# Fitting a nanobody to a nitrogen fixation protein

The surface that this nanobody came to cover consists mostly of loops, with a few residues from helices. It belongs to a nitrogen fixation protein from Alphaproteobacteria. All structures and binding effects described here were inferred by computation, not observed.

Target sequence: MTGKLCPSAQPDMAGAQVLGVHRPGQDVAYVAGTVPVTDAVLAATGDVPPTLVYRFAAPCAEKRCGHFDGERCQLATRIAAKLSPVETRLPACAIRKTCRWHGQEGSAACLRCPQVTTTITEENDPLRDVAFAAE

Starting nanobody: QVQLQESGGGLVQAGGSLRLSCAASAANFKYLDMGWYRQAPGKERAAAAAATYNGYTFAADSVKGRFTISRDNAKNTVYLQMNSLKPEDTAVYYCAAWNGIGGMLRYWGQGTQVTVSS

In silico complex, binder last:
């Protein structure tokens, strides 16, 4: 529980909280403070995965996560390297002090973070290059 | 949580075809992204093909046009159709499942060997 937080987690991870809300065609809007993941929150998404409606944060799964190499989150590395910024100032973020992505990549991650969706839904989604270490 | 079991690997001559299957035991299979990774001798494990929960697919450039991923939500199964196989496709193929791209768990199968002889 003392580890770093992932800003793009699943709602069923231990310690999960709502980080923000997605709107169609828009970057995430971060919520203020700690908003718990409740049955009502999850039910509001109907038949779509909750990660298409919300952005969640939870403790980094570290060795259980496919992006974590034992020291660094390679997803954060690819986000900072491959995505263009979508902010000119750091957005308000409830988890920045303990965020894995910010701790590793600093403001470069935060200026790019609002465009990230945890679920890829389009064949040509620009997030594919950051999501997969394809051959 | 999620258990994955691959089948369909084996020895095949260059130019041949194989179809891999991955059976998943997961309560929320229809919400999982699924994919196939492979690890050739002396190389890192890398994504060969993936299918999002809602049906979009991609394939690595090295296999595009030859490998096709598909999924059957009624059977909790994902398939990899491999055509026009080449010796460089020799690898252990792993089924993978994940809940999106963030810091979420990626579940792995045990792997199935595919060997393409020249």
């Amino acid at each position: 529980m003392t580890g770093k937080l992932c800003p793009s987690a699943q709602p069923d991870m231990a310690g999960a909280q709502v980080l923000g809300v997605h709107r169609p065609g828009q970057d995430v809007a971060y919520v203020a403070g700690t908003v718990p993941v409740t049955d009502a929150v999850l039910a509001a998404t109907g038949d779509v995965p909750p990660t298409l409606v919300y952005r969640f944060a939870a403790p980094c799964a570290e060795k259980r996560c496919g992006h974590f190499d034992g020291e660094r989150c390679q997803l954060a590395t690819r986000i900072a390297a491959k995505l263009s910024p979508v902010e000119t100032r750091l957005p308000a973020c409830a988890i920045r002090k303990t965020c894995r992505w910010h701790g590793q990549e600093g403001s470069a991650a935060c200026l790019r973070c609002p465009q990230v969706t945890t679920t890829i839904t389009e064949e040509n989604d620009p997030l594919r290059d950051v999501a997969f270490a394809a051959e | 949580q999620v258990q994955l079991q691959e089948s369909g690997g084996g020895l095949v001559q260059a130019g041949g075809s194989l179809r891999l299957s991955c059976a998943a035991s997961a309560a929320n299979f229809k919400y999982l992204d699924m994919g196939w990774y492979r690890q050739a001798p002396g190389k890192e494990r890398a994504a060969a093909a993936a299918a999002t929960y809602n049906g979009y697919t991609f394939a690595a450039d090295s296999v595009k046009g030859r490998f096709t991923i598909s999924r059957d939500n009624a059977k909790n199964t994902v398939y990899l159709q491999m055509n026009s196989l080449k010796p460089e496709d020799t690898a252990v193929y792993y089924c993978a499942a994940w809940n999106g791209i963030g810091g979420m768990l990626r579940y792995w199968g045990q792997g199935t060997q595919v060997t393409v002889s020249s």

Residues are numbered sequentially along each chain, without an antibody numbering scheme. Every replacement was made in the binder, and each trial was compared with the current lead, initially the starting nanobody, which could not be placed reliably on the target.

## CDR2 and CDR3 against the target's loops

Trial 1, p.Phe58Thr/p.Gly102Tyr, came out behind in the prediction. It removed an aromatic ring from CDR2 and added one to CDR3. Neither version docked convincingly, so contacts could not explain the difference.

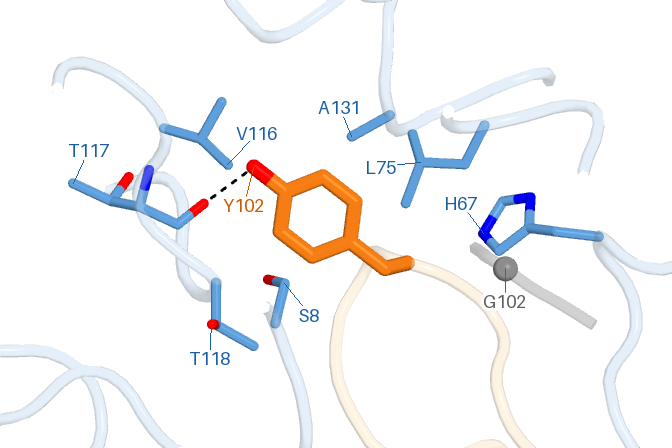
The site of p.Gly102Tyr near target His67, Leu75 and Thr118, with the old binder laid onto the new pose (old side chain gray, new orange, target residues blue). In every panel, a dashed line is a polar contact in that particular model; a bond that most other predictions lack is treated as absent in the text.

Trial 2, p.Trp98Phe/p.Ile101Val/p.Met104Glu/p.Leu105Trp, came out ahead in the prediction and became the current lead. CDR3 now had a defined position. Binder Phe98 rested on target Phe132, while Val101 nestled among target Leu75, Val116, Thr118, Ile120 and Leu127 and made backbone hydrogen bonds to Ser8 and Thr118. Binder Glu104 and Trp105 paired their backbones with target Gly66 and Arg64, respectively, although Glu104 lay near the like charge of target Asp12. The smaller hydrophobic residues at 98 and 101 may have fitted more easily.

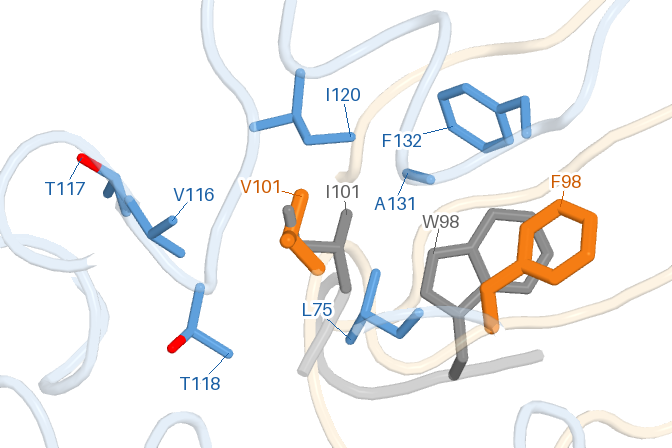
The replacements p.Ile101Val/p.Trp98Phe beside target Leu75, Thr118, Ile120 and Phe132.

In trial 3, p.Thr52Ile/p.Tyr56Arg/p.Gly103Ser/p.Arg106Thr, predicted binding was much weaker. In CDR2, Thr52 had touched target Ile120 and Tyr56 had lain along target residues 121–123. In CDR3, Gly103 and Arg106 had hydrogen-bonded to the backbones of target Ser8 and Ala131. The variant had no reliable placement, despite removing a possible repulsion between binder Arg106 and target Arg78.

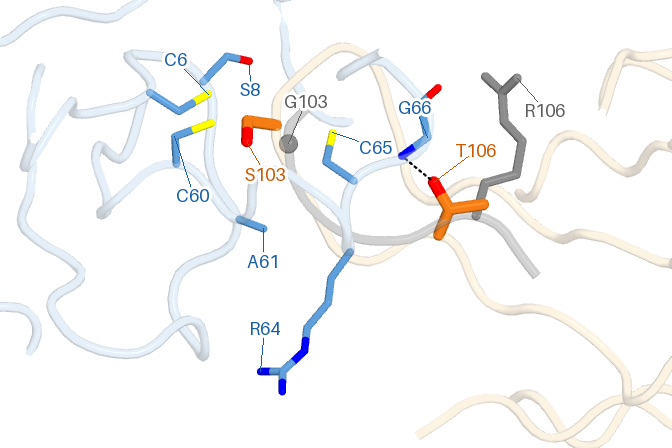
The replacements p.Gly103Ser/p.Arg106Thr near target Ser8, Arg64 and Gly66.

For trial 4, p.Tyr56Phe/p.Asn99Arg, the predicted effect was positive, and both replacements were kept. Binder Phe56 covered target Thr121, Glu122 and Glu123 as tyrosine had, suggesting that the hydroxyl was dispensable. Binder Arg99 retained asparagine's contact with target Gln10, adding a backbone hydrogen bond there and a salt bridge to Asp12. That charge pairing plausibly contributed. Elsewhere, binder Ala47 and Asn54 gained hydrogen bonds to the backbones of target Ala133 and Ile120, and Val101 exchanged its bond to target Ser8 for one to His67.

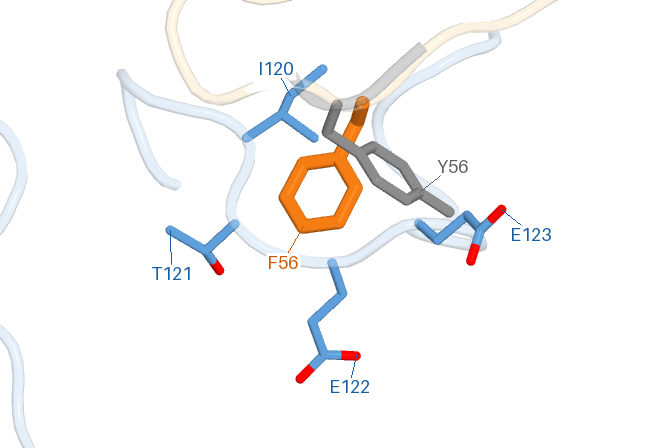
The replacement p.Tyr56Phe against target Ile120, Thr121, Glu122 and Glu123.

## The CDR3 tip and its CDR2 neighbours

Trial 5, p.Phe56Tyr/p.Gly100Arg/p.Val101Leu/p.Arg106Pro, underperformed badly in silico and could not be placed with confidence. Tyr56 had been accommodated earlier, which cast suspicion on CDR3. Binder Gly100 had grazed target Thr118, Val101 had fitted against Leu75, Thr118, Ile120 and Ala131, and Arg106 had rested on Gly66. Larger side chains may have crowded the tip, and proline may have distorted the loop.

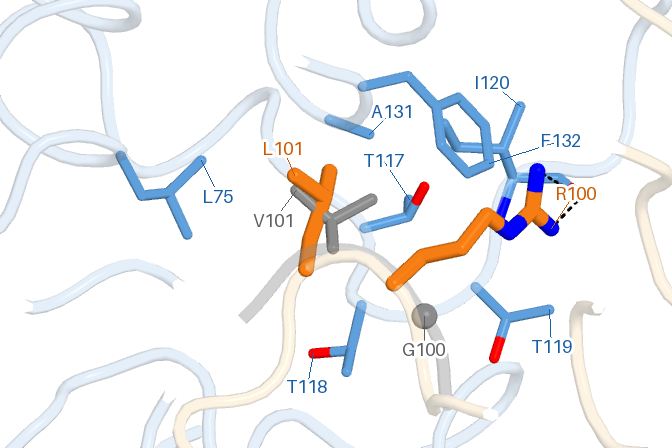
The replacements p.Val101Leu/p.Gly100Arg near target Leu75, Thr118 and Ile120.

Trial 6, p.Tyr53Leu/p.Phe56Gln/p.Phe58Asn/p.Arg99Ser, was predicted to be very harmful. It removed the CDR2 rings that had covered target Thr119, residues 121–123, Arg128 and Phe132, along with the binder's charged partner for target Asp12. No dependable pose remained, perhaps because the substitutes offered less packing surface and no positive charge.

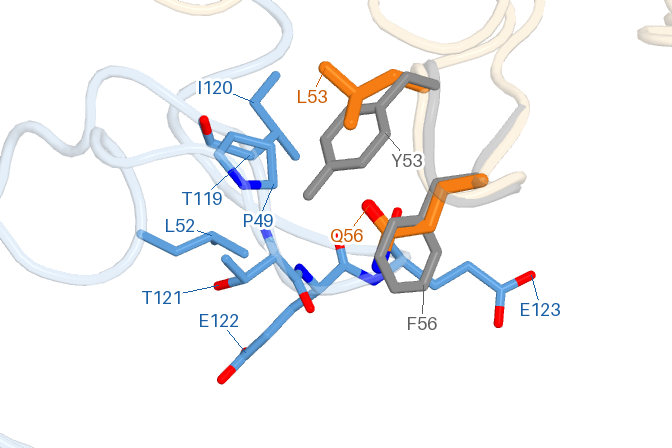
The replacements p.Phe56Gln/p.Tyr53Leu near target Thr119, Thr121 and Glu122, with the variant laid onto the earlier design's pose.

Predicted binding was weaker in trial 7, p.Thr52Ala/p.Gly100Tyr, and the docking became uncertain. Alanine shortened the binder side chain that had met target Ile120, while tyrosine added bulk where glycine had skimmed target Thr118. Either could have disturbed the fit.

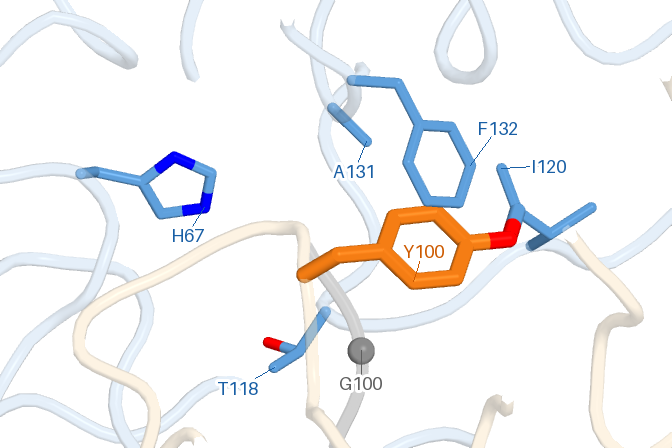
The replacement p.Gly100Tyr near target Thr118, Ile120 and Phe132.

Trial 8, p.Phe58Arg/p.Gly100Val/p.Gly102Ser/p.Glu104Leu, came out far behind in the prediction, without a settled pose. Binder Phe58 had packed against target Arg128 and Phe132, where arginine risked repulsion. The three CDR3 residues had made only glancing contacts, but glycine permits backbone angles that other residues resist, so Gly100 and Gly102 may have shaped the loop.

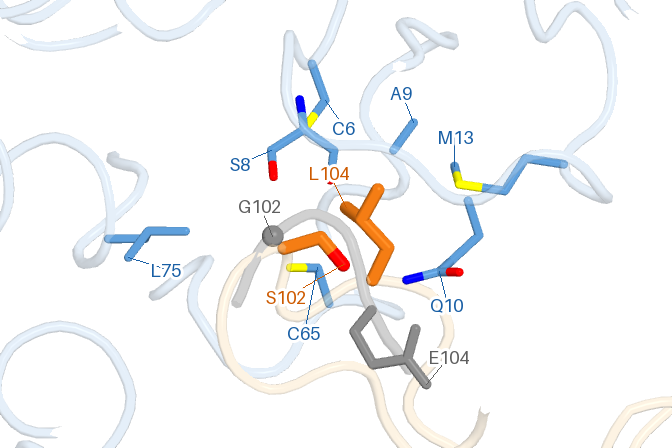
The replacements p.Glu104Leu/p.Gly102Ser near target Ser8, Gln10, Met13 and Cys65.

The predicted effect of trial 9, p.Phe56Tyr/p.Arg99Tyr/p.Val101Leu/p.Trp105Tyr, was strongly negative, and no trustworthy complex emerged. The changes at binder positions 56 and 105, the latter formerly against target Arg64, preserved aromatic character. Likelier causes were the loss of the charge facing target Asp12 and the longer leucine in valine's niche.

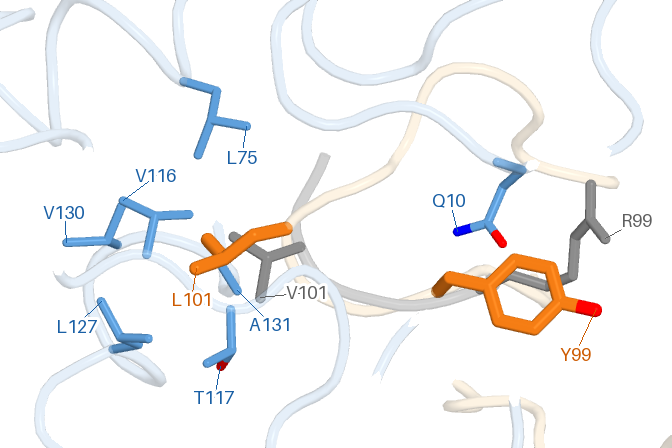
The replacements p.Val101Leu/p.Arg99Tyr near target Gln10, Leu75 and Val116.

## The Gly66 loop and the C-terminal stretch

Trial 10, p.Tyr31Asn/p.Ala59Thr/p.Gly103Asp/p.Glu104Asp, outperformed the current lead by a wide margin in silico and replaced it. Binder positions 31 (CDR1) and 59 (CDR2) made no lasting target contact before or after. Where Gly103 had only brushed the surface, Asp103 packed against target Gly66 and His67 and formed a main-chain hydrogen bond with Gly66. The shorter Asp104 settled on target Met13, replacing glutamate's faint contacts. Better seating of CDR3 may have outweighed the lost packing of binder Ala60 on target Glu135 and Val101 on Ile120, though indirect effects of the other two replacements remained possible.

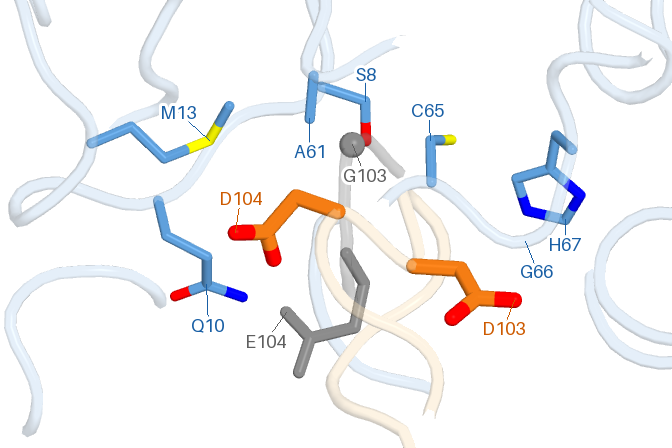
The replacements p.Glu104Asp/p.Gly103Asp beside target Met13, Gly66 and His67.

With trial 11, p.Tyr53Arg/p.Phe56Leu/p.Phe98Leu/p.Asp103Ser, predicted binding was far weaker. Binder Arg53 lost tyrosine's light touch on target Thr119. The leucines kept the phenylalanines' partners, though with smaller surfaces. Binder Ser103 left target Gly66 and His67 for Cys6, Ser8 and Met13, and Asp104 came off Met13, suggesting that CDR3 had slipped.

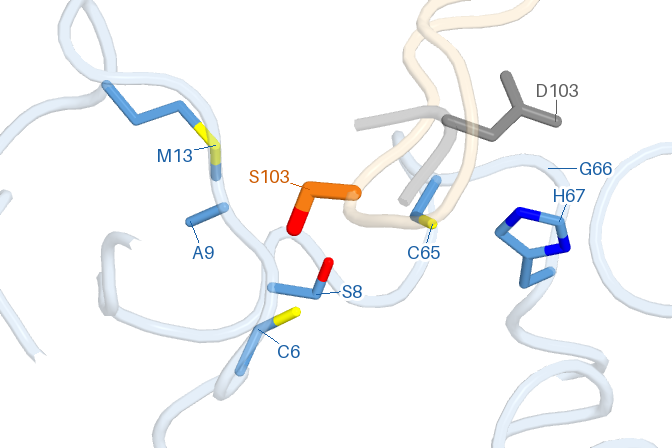
The replacement p.Asp103Ser among target Cys6, Ser8, Met13, Gly66 and His67.

Trial 12, p.Tyr53Phe/p.Asn54Arg/p.Phe56Leu/p.Asp104Ser, fell well behind in the prediction. Binder Phe53 packed more closely on target Thr119, and Leu56 still covered target residues 120–123. However, binder Arg54 lost asparagine's hydrogen bond to the target Ile120 backbone, Ser104 no longer packed on Met13, and Arg106 lost its backbone bond to Arg64. Those losses may have exceeded the new packing.

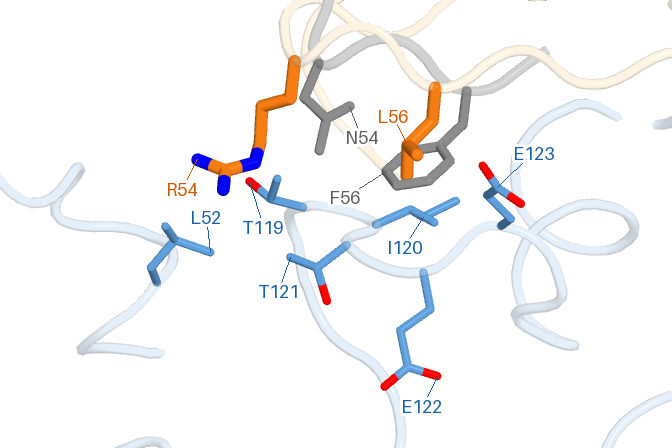
The replacements p.Phe56Leu/p.Asn54Arg along target Thr119, Ile120, Thr121 and Glu122.

Trial 13, p.Phe98Gly/p.Asp104Lys, had a large negative predicted effect. Binder Gly98 had no ring to offer target Phe132. Lys104 left target Met13, hydrogen-bonded to His67 and packed on Phe132 instead, while Asp103 lost its bond to Gly66. The loop apparently rearranged into a less favorable fit.

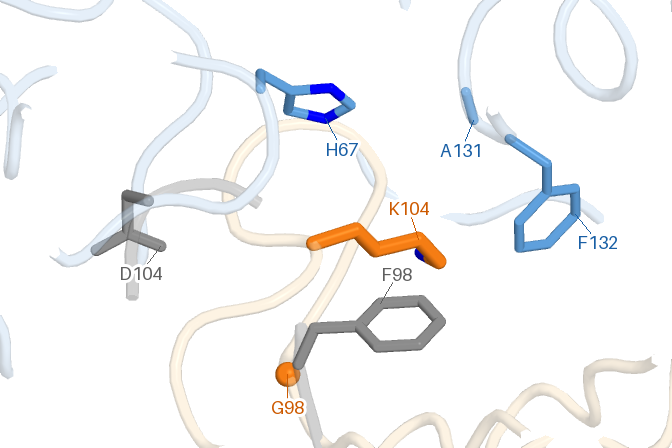
The replacements p.Asp104Lys/p.Phe98Gly near target His67, Ala131 and Phe132, with the old binder laid onto the new pose.

Trial 14, p.Phe56Ser/p.Phe58Thr/p.Arg99Tyr/p.Arg106Asp, underperformed severely in silico and could not be positioned reliably. Small polar residues replaced the binder rings covering target residues 120–123, Phe132 and Ala134. The arginines that had engaged target Asp12 and the Arg64–Gly66 segment also went, so several anchors were probably weakened together.

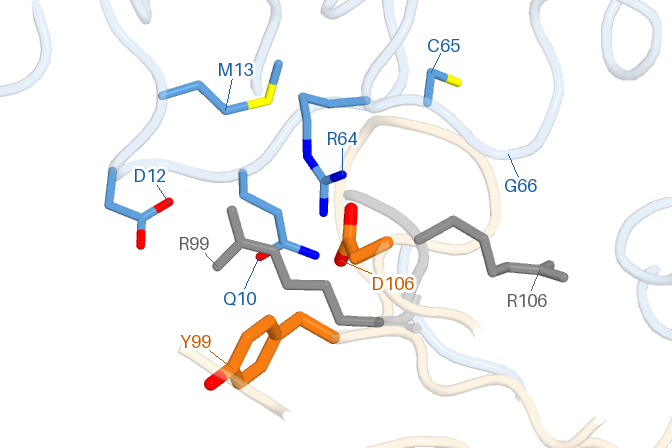
The replacements p.Arg99Tyr/p.Arg106Asp near target Asp12, Arg64 and Gly66, with the variant laid onto the earlier design's pose.

Trial 15, p.Phe58Trp/p.Trp105Asp, was predicted to be markedly harmful. Binder Trp58 kept target Phe132 and Ala134 and also reached Arg128, while Asp105 formed a salt bridge with target Arg64, which tryptophan had merely grazed. These gains did not explain the outcome. Losses elsewhere may have mattered more, including backbone hydrogen bonds from binder Ala47 to target Glu135 and from Val101 to His67.

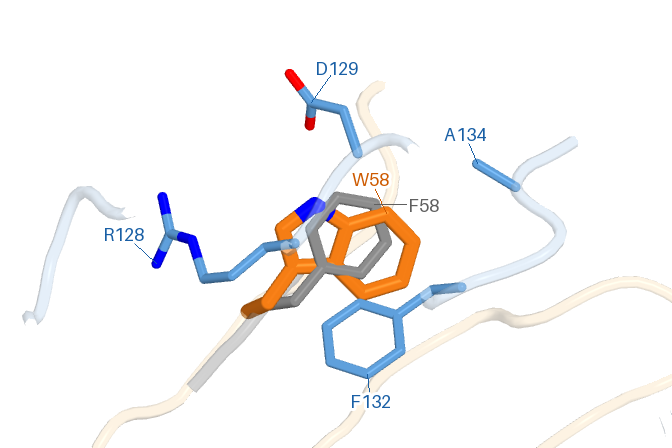
The replacement p.Phe58Trp beside target Arg128, Phe132 and Ala134.

In trial 16, p.Thr52Pro/p.Phe56Asp/p.Asp103Arg/p.Tyr107Leu, predicted binding was much weaker and the pose indeterminate. Binder Tyr107 had made no stable contact, but Thr52 had touched target Ile120, where proline could have bent CDR2. Asp56 risked repulsion from target Glu122 and Glu123, and Arg103 brought bulk and reversed charge to the contact with target Gly66 and His67.

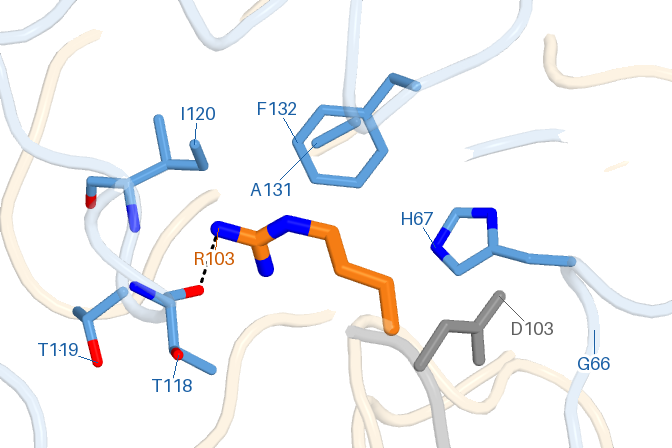
The replacement p.Asp103Arg near target Gly66, His67 and Thr118.

Trial 17, p.Asn54Tyr/p.Gly102Pro/p.Asp104Ala/p.Trp105Arg, came out far behind in the prediction, with no credible placement. It removed the binder side chains that had bonded to target Ile120 and packed on Met13. Proline may also have strained the CDR3 tip, while binder Arg105 risked repulsion from target Arg64.

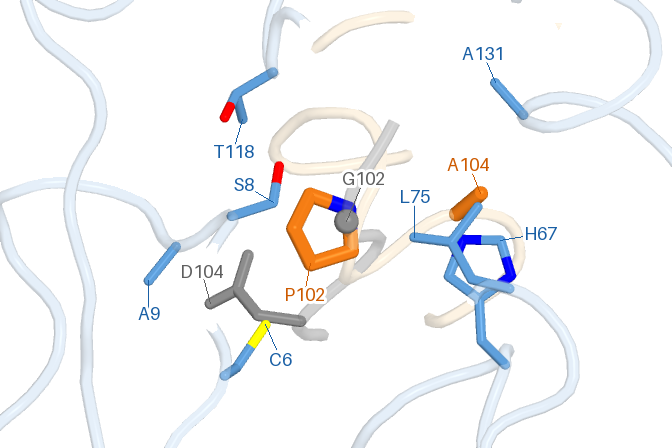
The replacements p.Gly102Pro/p.Asp104Ala near target Ser8, His67 and Leu75.

## The whole interface

The best design was that of trial 10, which built on trials 2 and 4. Its interface was modelled with confidence, and its predicted binding was far stronger than that of the starting nanobody.

Final nanobody: QVQLQESGGGLVQAGGSLRLSCAASAANFKNLDMGWYRQAPGKERAAAAAATYNGFTFTADSVKGRFTISRDNAKNTVYLQMNSLKPEDTAVYYCAAFRGVGDDWRYWGQGTQVTVSS

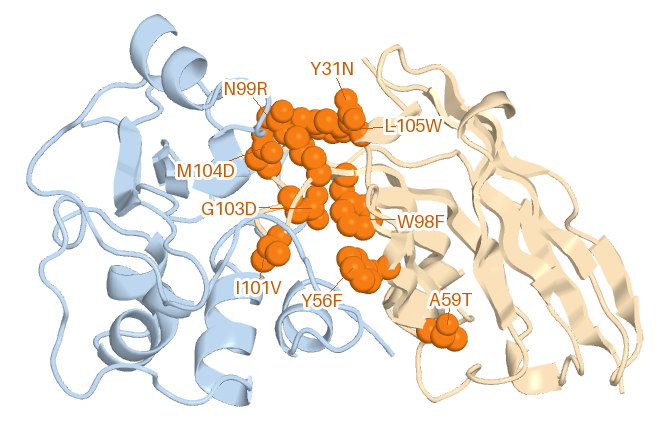
The final complex, with the target pale blue, the binder pale orange and side chains that differ from the start as orange spheres.

No replacement was tested alone, so preferences at individual positions remain inferences. The predictions favored phenylalanines at binder positions 58 and 98 against target Phe132, and another at 56 along target residues 120–123. Nearby, binder Thr52 packed on target Ile120 and Asn54 hydrogen-bonded to its backbone. The framework held the target's C-terminus, with binder Arg38 and Ser62 engaging Glu135 and Ala47 pairing with the backbones of Ala133 and Glu135.

In CDR3, the predictions favored a compact hydrophobic Val101 against target Leu75, Thr118 and Ala131, flanked by glycines. They also favored a positive Arg99 facing target Asp12, short aspartates at 103 and 104 against target Gly66, His67 and Met13, and Arg106 alongside target Arg64 and Gly66. They disfavored combinations that enlarged positions 100–102, put proline in the contact loops, or traded the phenylalanines for smaller or polar residues. Even a new salt bridge brought no net predicted gain when established contacts were lost with it.